Fitting a nanobody to glycine cleavage system protein H

This site mixed exposed nonpolar side chains with acidic and basic ones, spread over helices, strands and loops. A binder had to cover the greasy parts without burying charges that had no partner. The target was the clostridial glycine cleavage system protein H.

Target sequence: MTEHTVLDGYFYTKDDTWVRKTETGSIRFGITDYAQQKLKRIEYLSLPDVGEKVGQFEALGEIESMKAVSELISPLTGQVKAVNGQATDTPSLVNQRPFETGWLLELDCEDFGAQTRALMDAAAYRAYRGQ

Starting nanobody: QVQLVESGGGLVQAGGSLRLSCAASGSISDIYRMGWYRQAPGKQRELVAVIAVGGVTRYADSVEGRSTISSDNAKNTVYLQLSSLKPEDTAVYYCNALVYNPDGPFSHSFYWGQGTQVTVSS

Modelled complex:
Amino acid sequence: MTEHTVLDGYFYTKDDTWVRKTETGSIRFGITDYAQQKLKRIEYLSLPDVGEKVGQFEALGEIESMKAVSELISPLTGQVKAVNGQATDTPSLVNQRPFETGWLLELDCEDFGAQTRALMDAAAYRAYRGQ
Amino acid sequence: QVQLVESGGGLVQAGGSLRLSCAASGSISDIYRMGWYRQAPGKQRELVAVIAVGGVTRYADSVEGRSTISSDNAKNTVYLQLSSLKPEDTAVYYCNALVYNPDGPFSHSFYWGQGTQVTVSS
């Protein structure tokens, strides 16, 4: 039995990303502990630039691991407010602390509450991944 | 294992309207977004409109204000209503669906229809 951390109060996608609201009202997004474990070492991240608009369930970038290159799918519609330069410079941070220093993007999202209707809470995500 | 079938294309006069349909079949319970893209001769394929599970829509700037995407869940069909059509709207219109697969992380697929031609004459 392999365990992975799921944080209460976060929302999740079936593509194994998490989102949370920050103290300033913007939304952070990253990949889950399950995802980083299954992908193994993350080698490269291709992320949109600050100011770009991204759409919920649209491709926004790429994640390359030792096992594969995969498209990153946005969990939300919004405008990119920040990109985690530490994670793009040192992708292993995504493996080490996927919820803390390993975040990927911060978004300005106008309809966050409405958009979470298509997302899972922590209990649903645990059930989805068999925990 | 989703099949998408477009319909509703054709020849229309500038200023006219058209309703495109995309019927989905197969493993449709895993569809999380459907939408429409278009490709004019010599140009790259571009987004027109999308609708996500949960009902959130997004439109390209070029069609905002004169297009509406909607869904009929009972028929597993999405529609794109285009109005005030212009010659630059001439393109092949493609239906697209995003499907998640639970077998591992980032296990998703984009499915495409065969396209339906829209031609707007002056």
């Amino acid at each position: 039995m392999t365990e992975h951390t799921v944080l209460d109060g976060y929302f999740y996608t079936k593509d194994d990303t998490w989102v949370r609201k920050t103290e300033t009202g913007s939304i952070r997004f990253g990949i889950t502990d399950y995802a980083q474990q299954k992908l193994k070492r993350i080698e490269y991240l291709s992320l949109p630039d600050v100011g770009e608009k991204v759409g919920q369930f649209e491709a926004l970038g790429e994640i390359e691991s030792m096992k594969a290159v995969s498209e990153l799918i946005s969990p939300l519609t919004g405008q990119v407010k920040a990109v985690n330069g530490q994670a793009t410079d040192t992708p292993s941070l995504v493996n080490q602390r996927p919820f803390e220093t390993g975040w990927l993007l911060e978004l300005d999202c106008e309809d966050f509450g409405a958009q979470t209707r298509a997302l899972m809470d922590a209990a649903a995500y645990r059930a989805y991944r068999g925990q | 294992q989703v099949q998408l079938v477009e319909s509703g294309g054709g020849l229309v006069q500038a200023g006219g309207s058209l309703r495109l349909s995309c019927a989905a079949s197969g493993s449709i319970s895993d569809i999380y977004r459907m939408g429409w893209y278009r490709q004019a001769p010599g140009k790259q394929r571009e987004l027109v409109a999308v609708i996500a599970v949960g009902g959130v829509t997004r439109y390209a700037d070029s069609v905002e204000g004169r297009s509406t995407i909607s869904s009929d869940n009972a028929k597993n069909t999405v529609y794109l209503q285009l109005s005030s059509l212009k010659p630059e709207d001439t393109a092949v219109y493609y239906c697209n669906a995003l499907v998640y697969n639970p077998d591992g992380p980032f296990s998703h697929s984009f499915y495409w229809g065969q396209g339906t031609q829209v031609t707007v004459s002056s």

None of these binders was made or assayed, so all structures and binding effects are predictions. Numbering runs sequentially along each chain, without an antibody scheme. Every edit was to the nanobody and was made on the reference, meaning the best design up to that point.

Step 1 combined L98A and S107N in CDR3, and the modelled interaction got much weaker. L98 had rested against target F57, while the backbone of S107 hydrogen-bonded to target D15. Shortening the leucine may have removed nonpolar cover, but the variant had no reliable pose in which to check this.

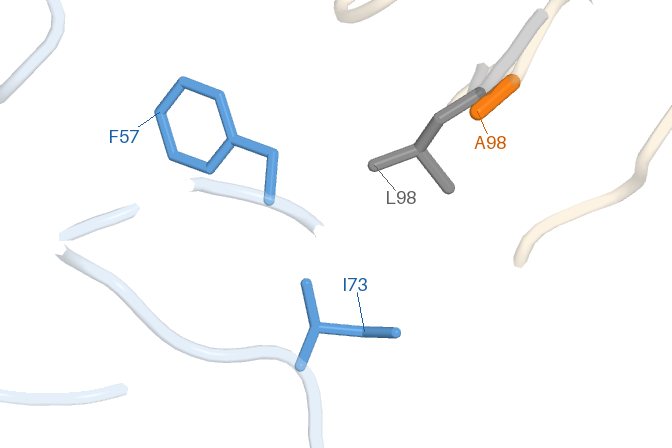
L98A near target F57 and I73, with the old side chain in gray, the new one in orange and target residues in blue. Here and below, any dashes link polar atoms that lie close in one sampled model; some don't hold up in repeat predictions, and the text doesn't count them.

Step 2 paired V50R in CDR2 with Y100N in CDR3, which was expected to hurt badly. V50 had only grazed target E58, and Y100 had lain against target K14, D15 and F57. Arginine might have been too bulky despite the nearby acid, or asparagine a poor substitute for the ring. No dependable complex emerged to tell them apart.

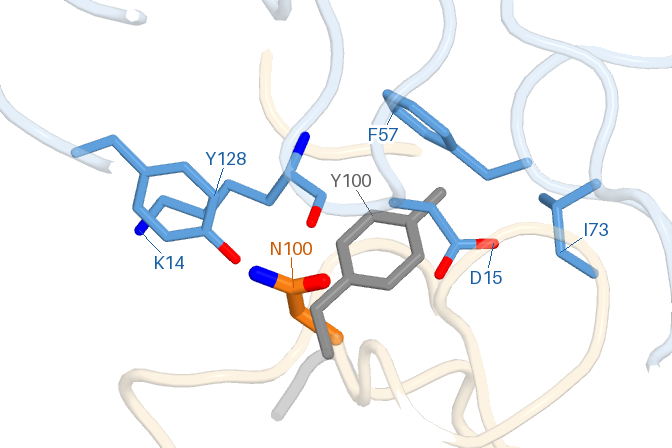
Y100N laid onto the earlier pose, with target K14, D15, F57, I73 and Y128.

Step 3 introduced F106L and F110R in CDR3, and predicted binding fell sharply. F106 had occupied a largely nonpolar pocket including target I31, A35, L39 and I63, and F110 had touched target I73. Both rings went at once, one for a charged side chain, and with the pose uncertain neither edit could be singled out.

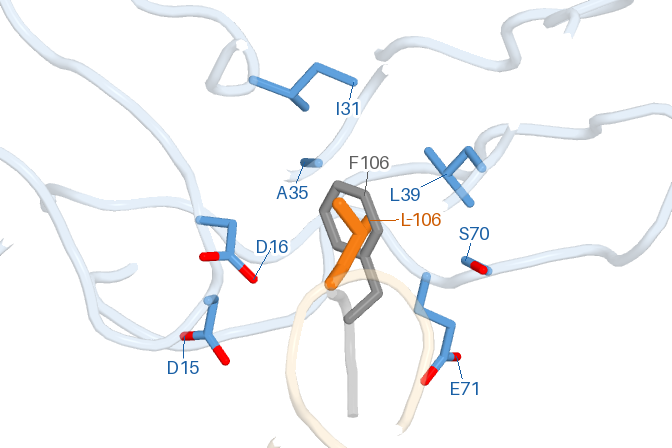
F106L with target D15, D16, I31, A35, L39, S70 and E71.

Step 4 brought A52G in CDR2 and P105K in CDR3, giving a far weaker modelled interaction. A52 had contacted target F57, and P105 had sat against target D16 and the helix carrying Y34, A35, K38 and L39. No trustworthy pose resulted, though a looser backbone or a lysine close to target K38 could plausibly have been costly.

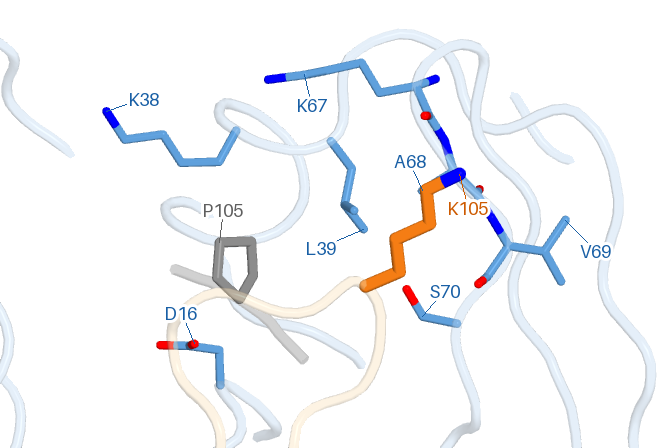
P105K laid onto the earlier pose, with target D16, K38, L39, K67, A68, V69 and S70.

Step 5 made V56T in CDR2 and Y100P in CDR3, and the modelled interaction got stronger. Threonine kept valine's contact with target Q115 and added a hydrogen bond to target Q56, as a hydroxyl on a similarly sized side chain can. Proline retained only tyrosine's contact with target K14, so the ring was dispensable here. Binder Y32 shifted its hydrogen bond to that lysine's backbone. The new polar bond or a stiffer CDR3 could explain the gain, and both edits entered the reference.

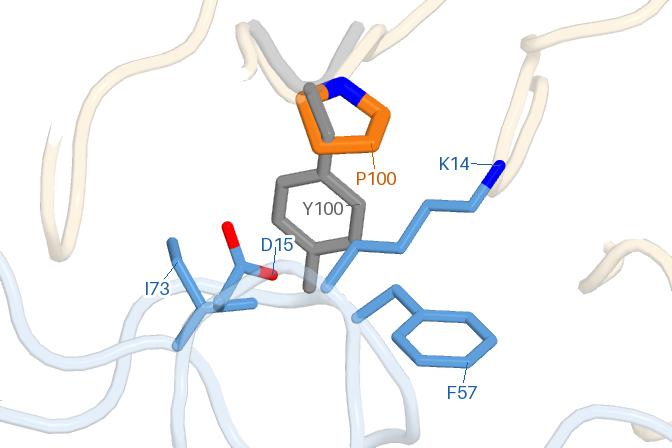
Y100P with target K14, D15, F57 and I73.

Step 6 combined V50A with F110Q, which was expected to help. V50, by then resting against target E58, gave way to an alanine with no lasting contact. Position 110 only brushed target E71 before and after. Binder R58, however, gained contacts with target K53 and V54, including a hydrogen bond to the K53 backbone, while binder R33 lost its bond to the target F57 backbone. The smaller alanine may have let these arginines settle differently. Both edits were carried forward.

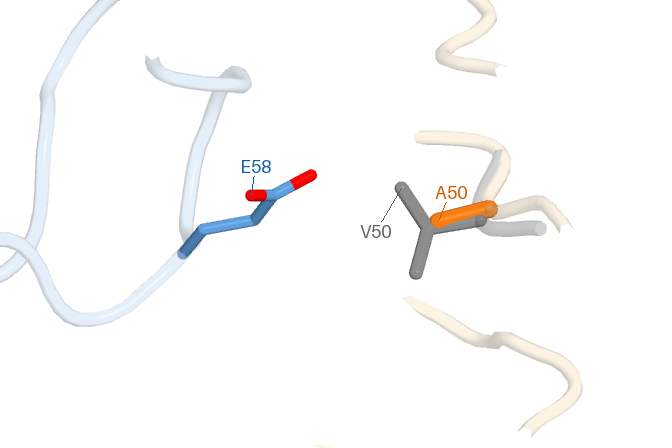
V50A beside target E58.

Step 7 tried G104L with P105N in CDR3, and the modelled interaction weakened. The pose changed, with leucine reaching target Y34 and taking over the contacts with A35, K38 and L39 that proline had held. Asparagine hydrogen-bonded to target D15, Y128 and the K14 backbone. These new bonds apparently did not make up for disturbing the glycine-proline pair, and the reference stood.

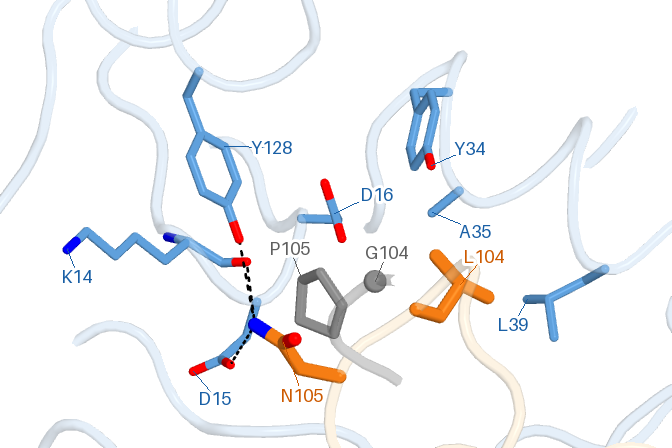
P105N and G104L, with the old binder laid onto the new pose and target K14, D15, D16, Y34, A35, L39 and Y128 drawn.

Step 8 paired T57G in CDR2 with G104A, and was predicted to hurt. Both original residues had only marginal contacts, and the replacements added none. Elsewhere, binder D30 lost its salt bridge to target K14, and binder Y32 traded its bond to that residue's backbone for one to target D15. This suggested an indirect effect on how the loops sat.

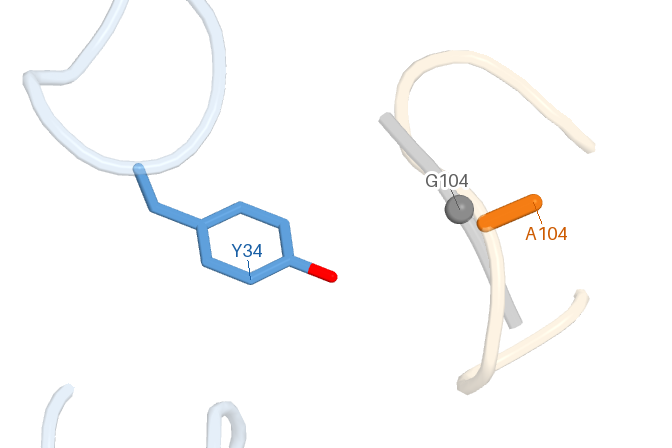
G104A near target Y34.

Step 9 put G54H and R58K into CDR2, and the modelled interaction became much weaker. The G54 backbone had hydrogen-bonded to target R117, while R58 had linked the target K53 backbone with a salt bridge to target E58. Lysine keeps the charge but lacks arginine's broad hydrogen-bonding group, and histidine may not suit a glycine's backbone shape. Without a credible pose, either explanation remained possible.

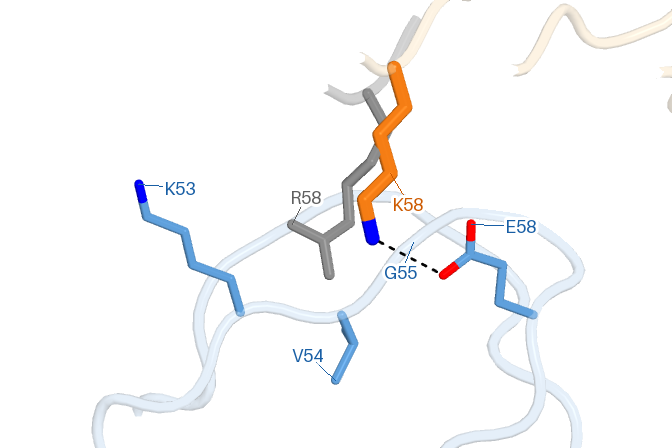
R58K with target K53, V54, G55 and E58.

Step 10 made F106L alone, and predicted binding strengthened. Leucine kept the contacts with target I31, A35, L39, I63 and S70, gave up D15 and L72, and gained a backbone hydrogen bond to target D16. Binder G104 also formed a backbone bond to target R129. A smaller hydrophobe seemingly let the loop seat better, and the edit was kept. This cast suspicion on F110R in step 3, although the surrounding sequence had changed since then.

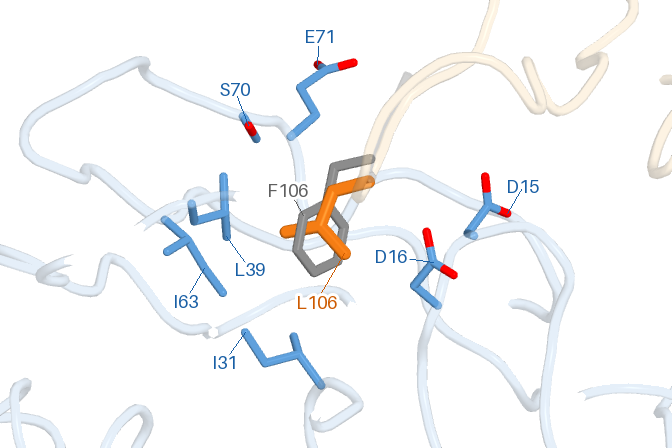
F106L with target D15, D16, I31, L39, I63, S70 and E71.

Step 11 tested T57V, which left the modelled interaction about the same. Threonine had scarcely reached target T77, and the similarly shaped valine made no persistent contact. The hydroxyl appeared to matter little, and the reference kept T57.

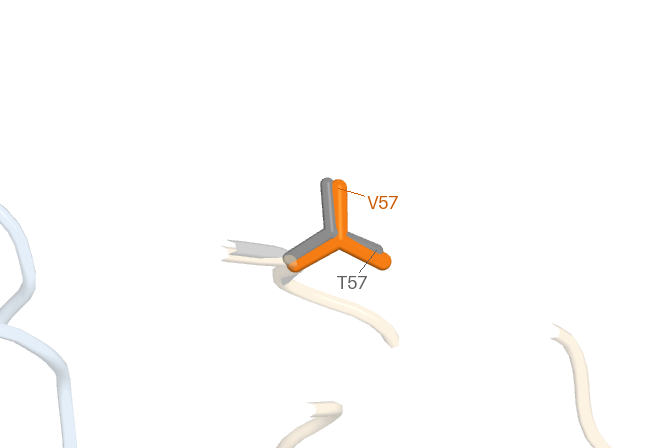
T57V, with no target residue close enough to draw.

Step 12 combined R33G in CDR1 with P105G, a pair expected to hurt. R33 had lain against target F57 and formed a salt bridge with target E58, and glycine did neither. G105 gained a backbone bond to target D16 but lost proline's contacts with target A35, K38 and L39. Lost side-chain contact and added flexibility were both plausible costs, and the pair was dropped.

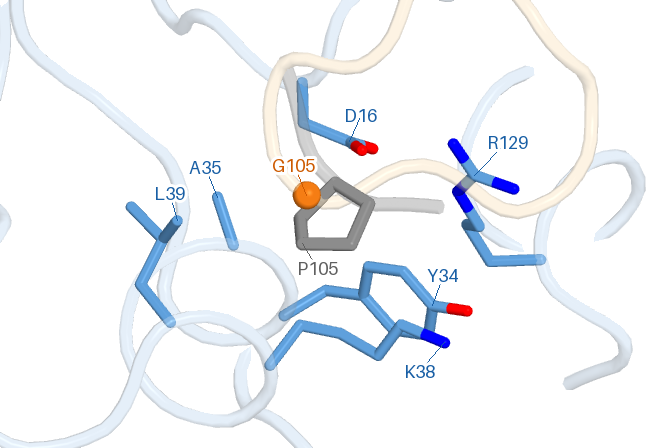
P105G with target D16, Y34, A35, K38, L39 and R129.

Step 13 joined D30N in CDR1 with A50V, and the modelled interaction got weaker. Asparagine reduced the salt bridge with target K14 to a hydrogen bond. Valine touched target E58 again, while binder R33 lost its salt bridge there and binder R58 lost some contact with target V54 and E58. This partly reversed step 6, consistent with valine crowding the arginines, though the missing charge could also have been responsible.

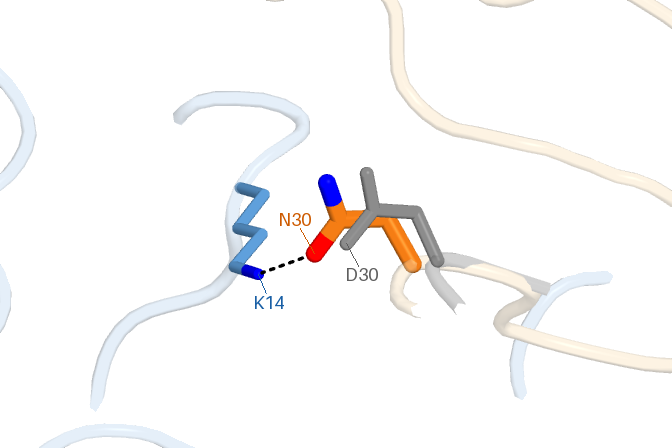
D30N beside target K14.

Step 14 placed N101W in CDR3, with essentially no change in predicted binding. Asparagine had skimmed target Y128, and the much larger tryptophan only skimmed Y128 and R129. Small gains and losses elsewhere seemed to cancel, so N101 stayed.

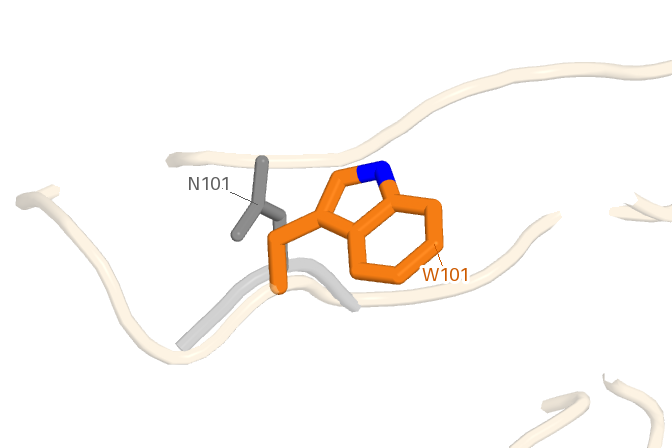
N101W, with no target residue close enough to draw.

Step 15 paired R58D with Q110Y, and was expected to hurt severely. R58 had bonded to the target K53 backbone and paired with target E58, whereas Q110 had been peripheral. An aspartate facing that glutamate was the likelier problem, but the edits were not separated and no reliable pose was found.

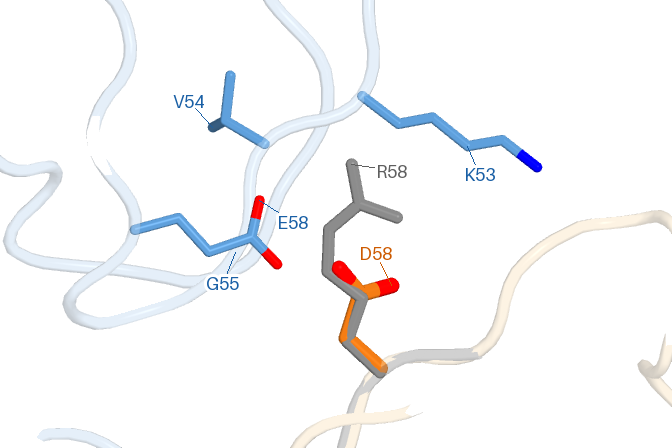
R58D laid onto the earlier pose, with target K53, V54, G55 and E58.

The best design overall came from step 10 and carried V50A, V56T, Y100P, F106L and F110Q. Its modelled interaction was far stronger than the starting one, with a confidently predicted interface.

Final nanobody: QVQLVESGGGLVQAGGSLRLSCAASGSISDIYRMGWYRQAPGKQRELVAAIAVGGTTRYADSVEGRSTISSDNAKNTVYLQLSSLKPEDTAVYYCNALVPNPDGPLSHSQYWGQGTQVTVSS

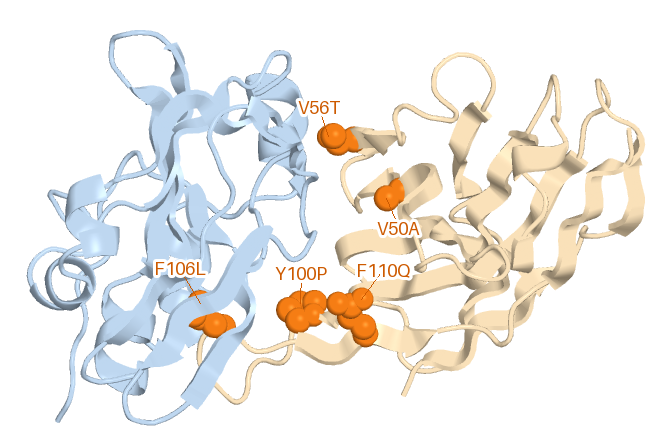
The final complex, with the target in pale blue, the binder in pale orange and side chains that differ from the start as orange spheres.

For this target, the predictions favored a nonpolar CDR3 tip flanked by matched charges. Leucine at binder 106 suited the pocket of target I31, A35, L39 and I63 better than phenylalanine, the only gain traced to a single edit. Beside it, the preferred binder had flexible G104 and compact P105 against the target helix, with P100 touching target K14 and H108 bonding to target E71. Binder Y32, R33 and A52 covered target F57.

On the polar side, the predictions favored arginines at binder 33 and 58 for target E58, a small residue at 50, an acid at 30 for target K14, and a hydroxyl at 56 for target Q56. Valine at 57 and tryptophan at 101 offered nothing. The changes to avoid were replacing those arginines or the glycine-proline pair, and putting arginine at 50 or 110, though each warning rested on paired edits.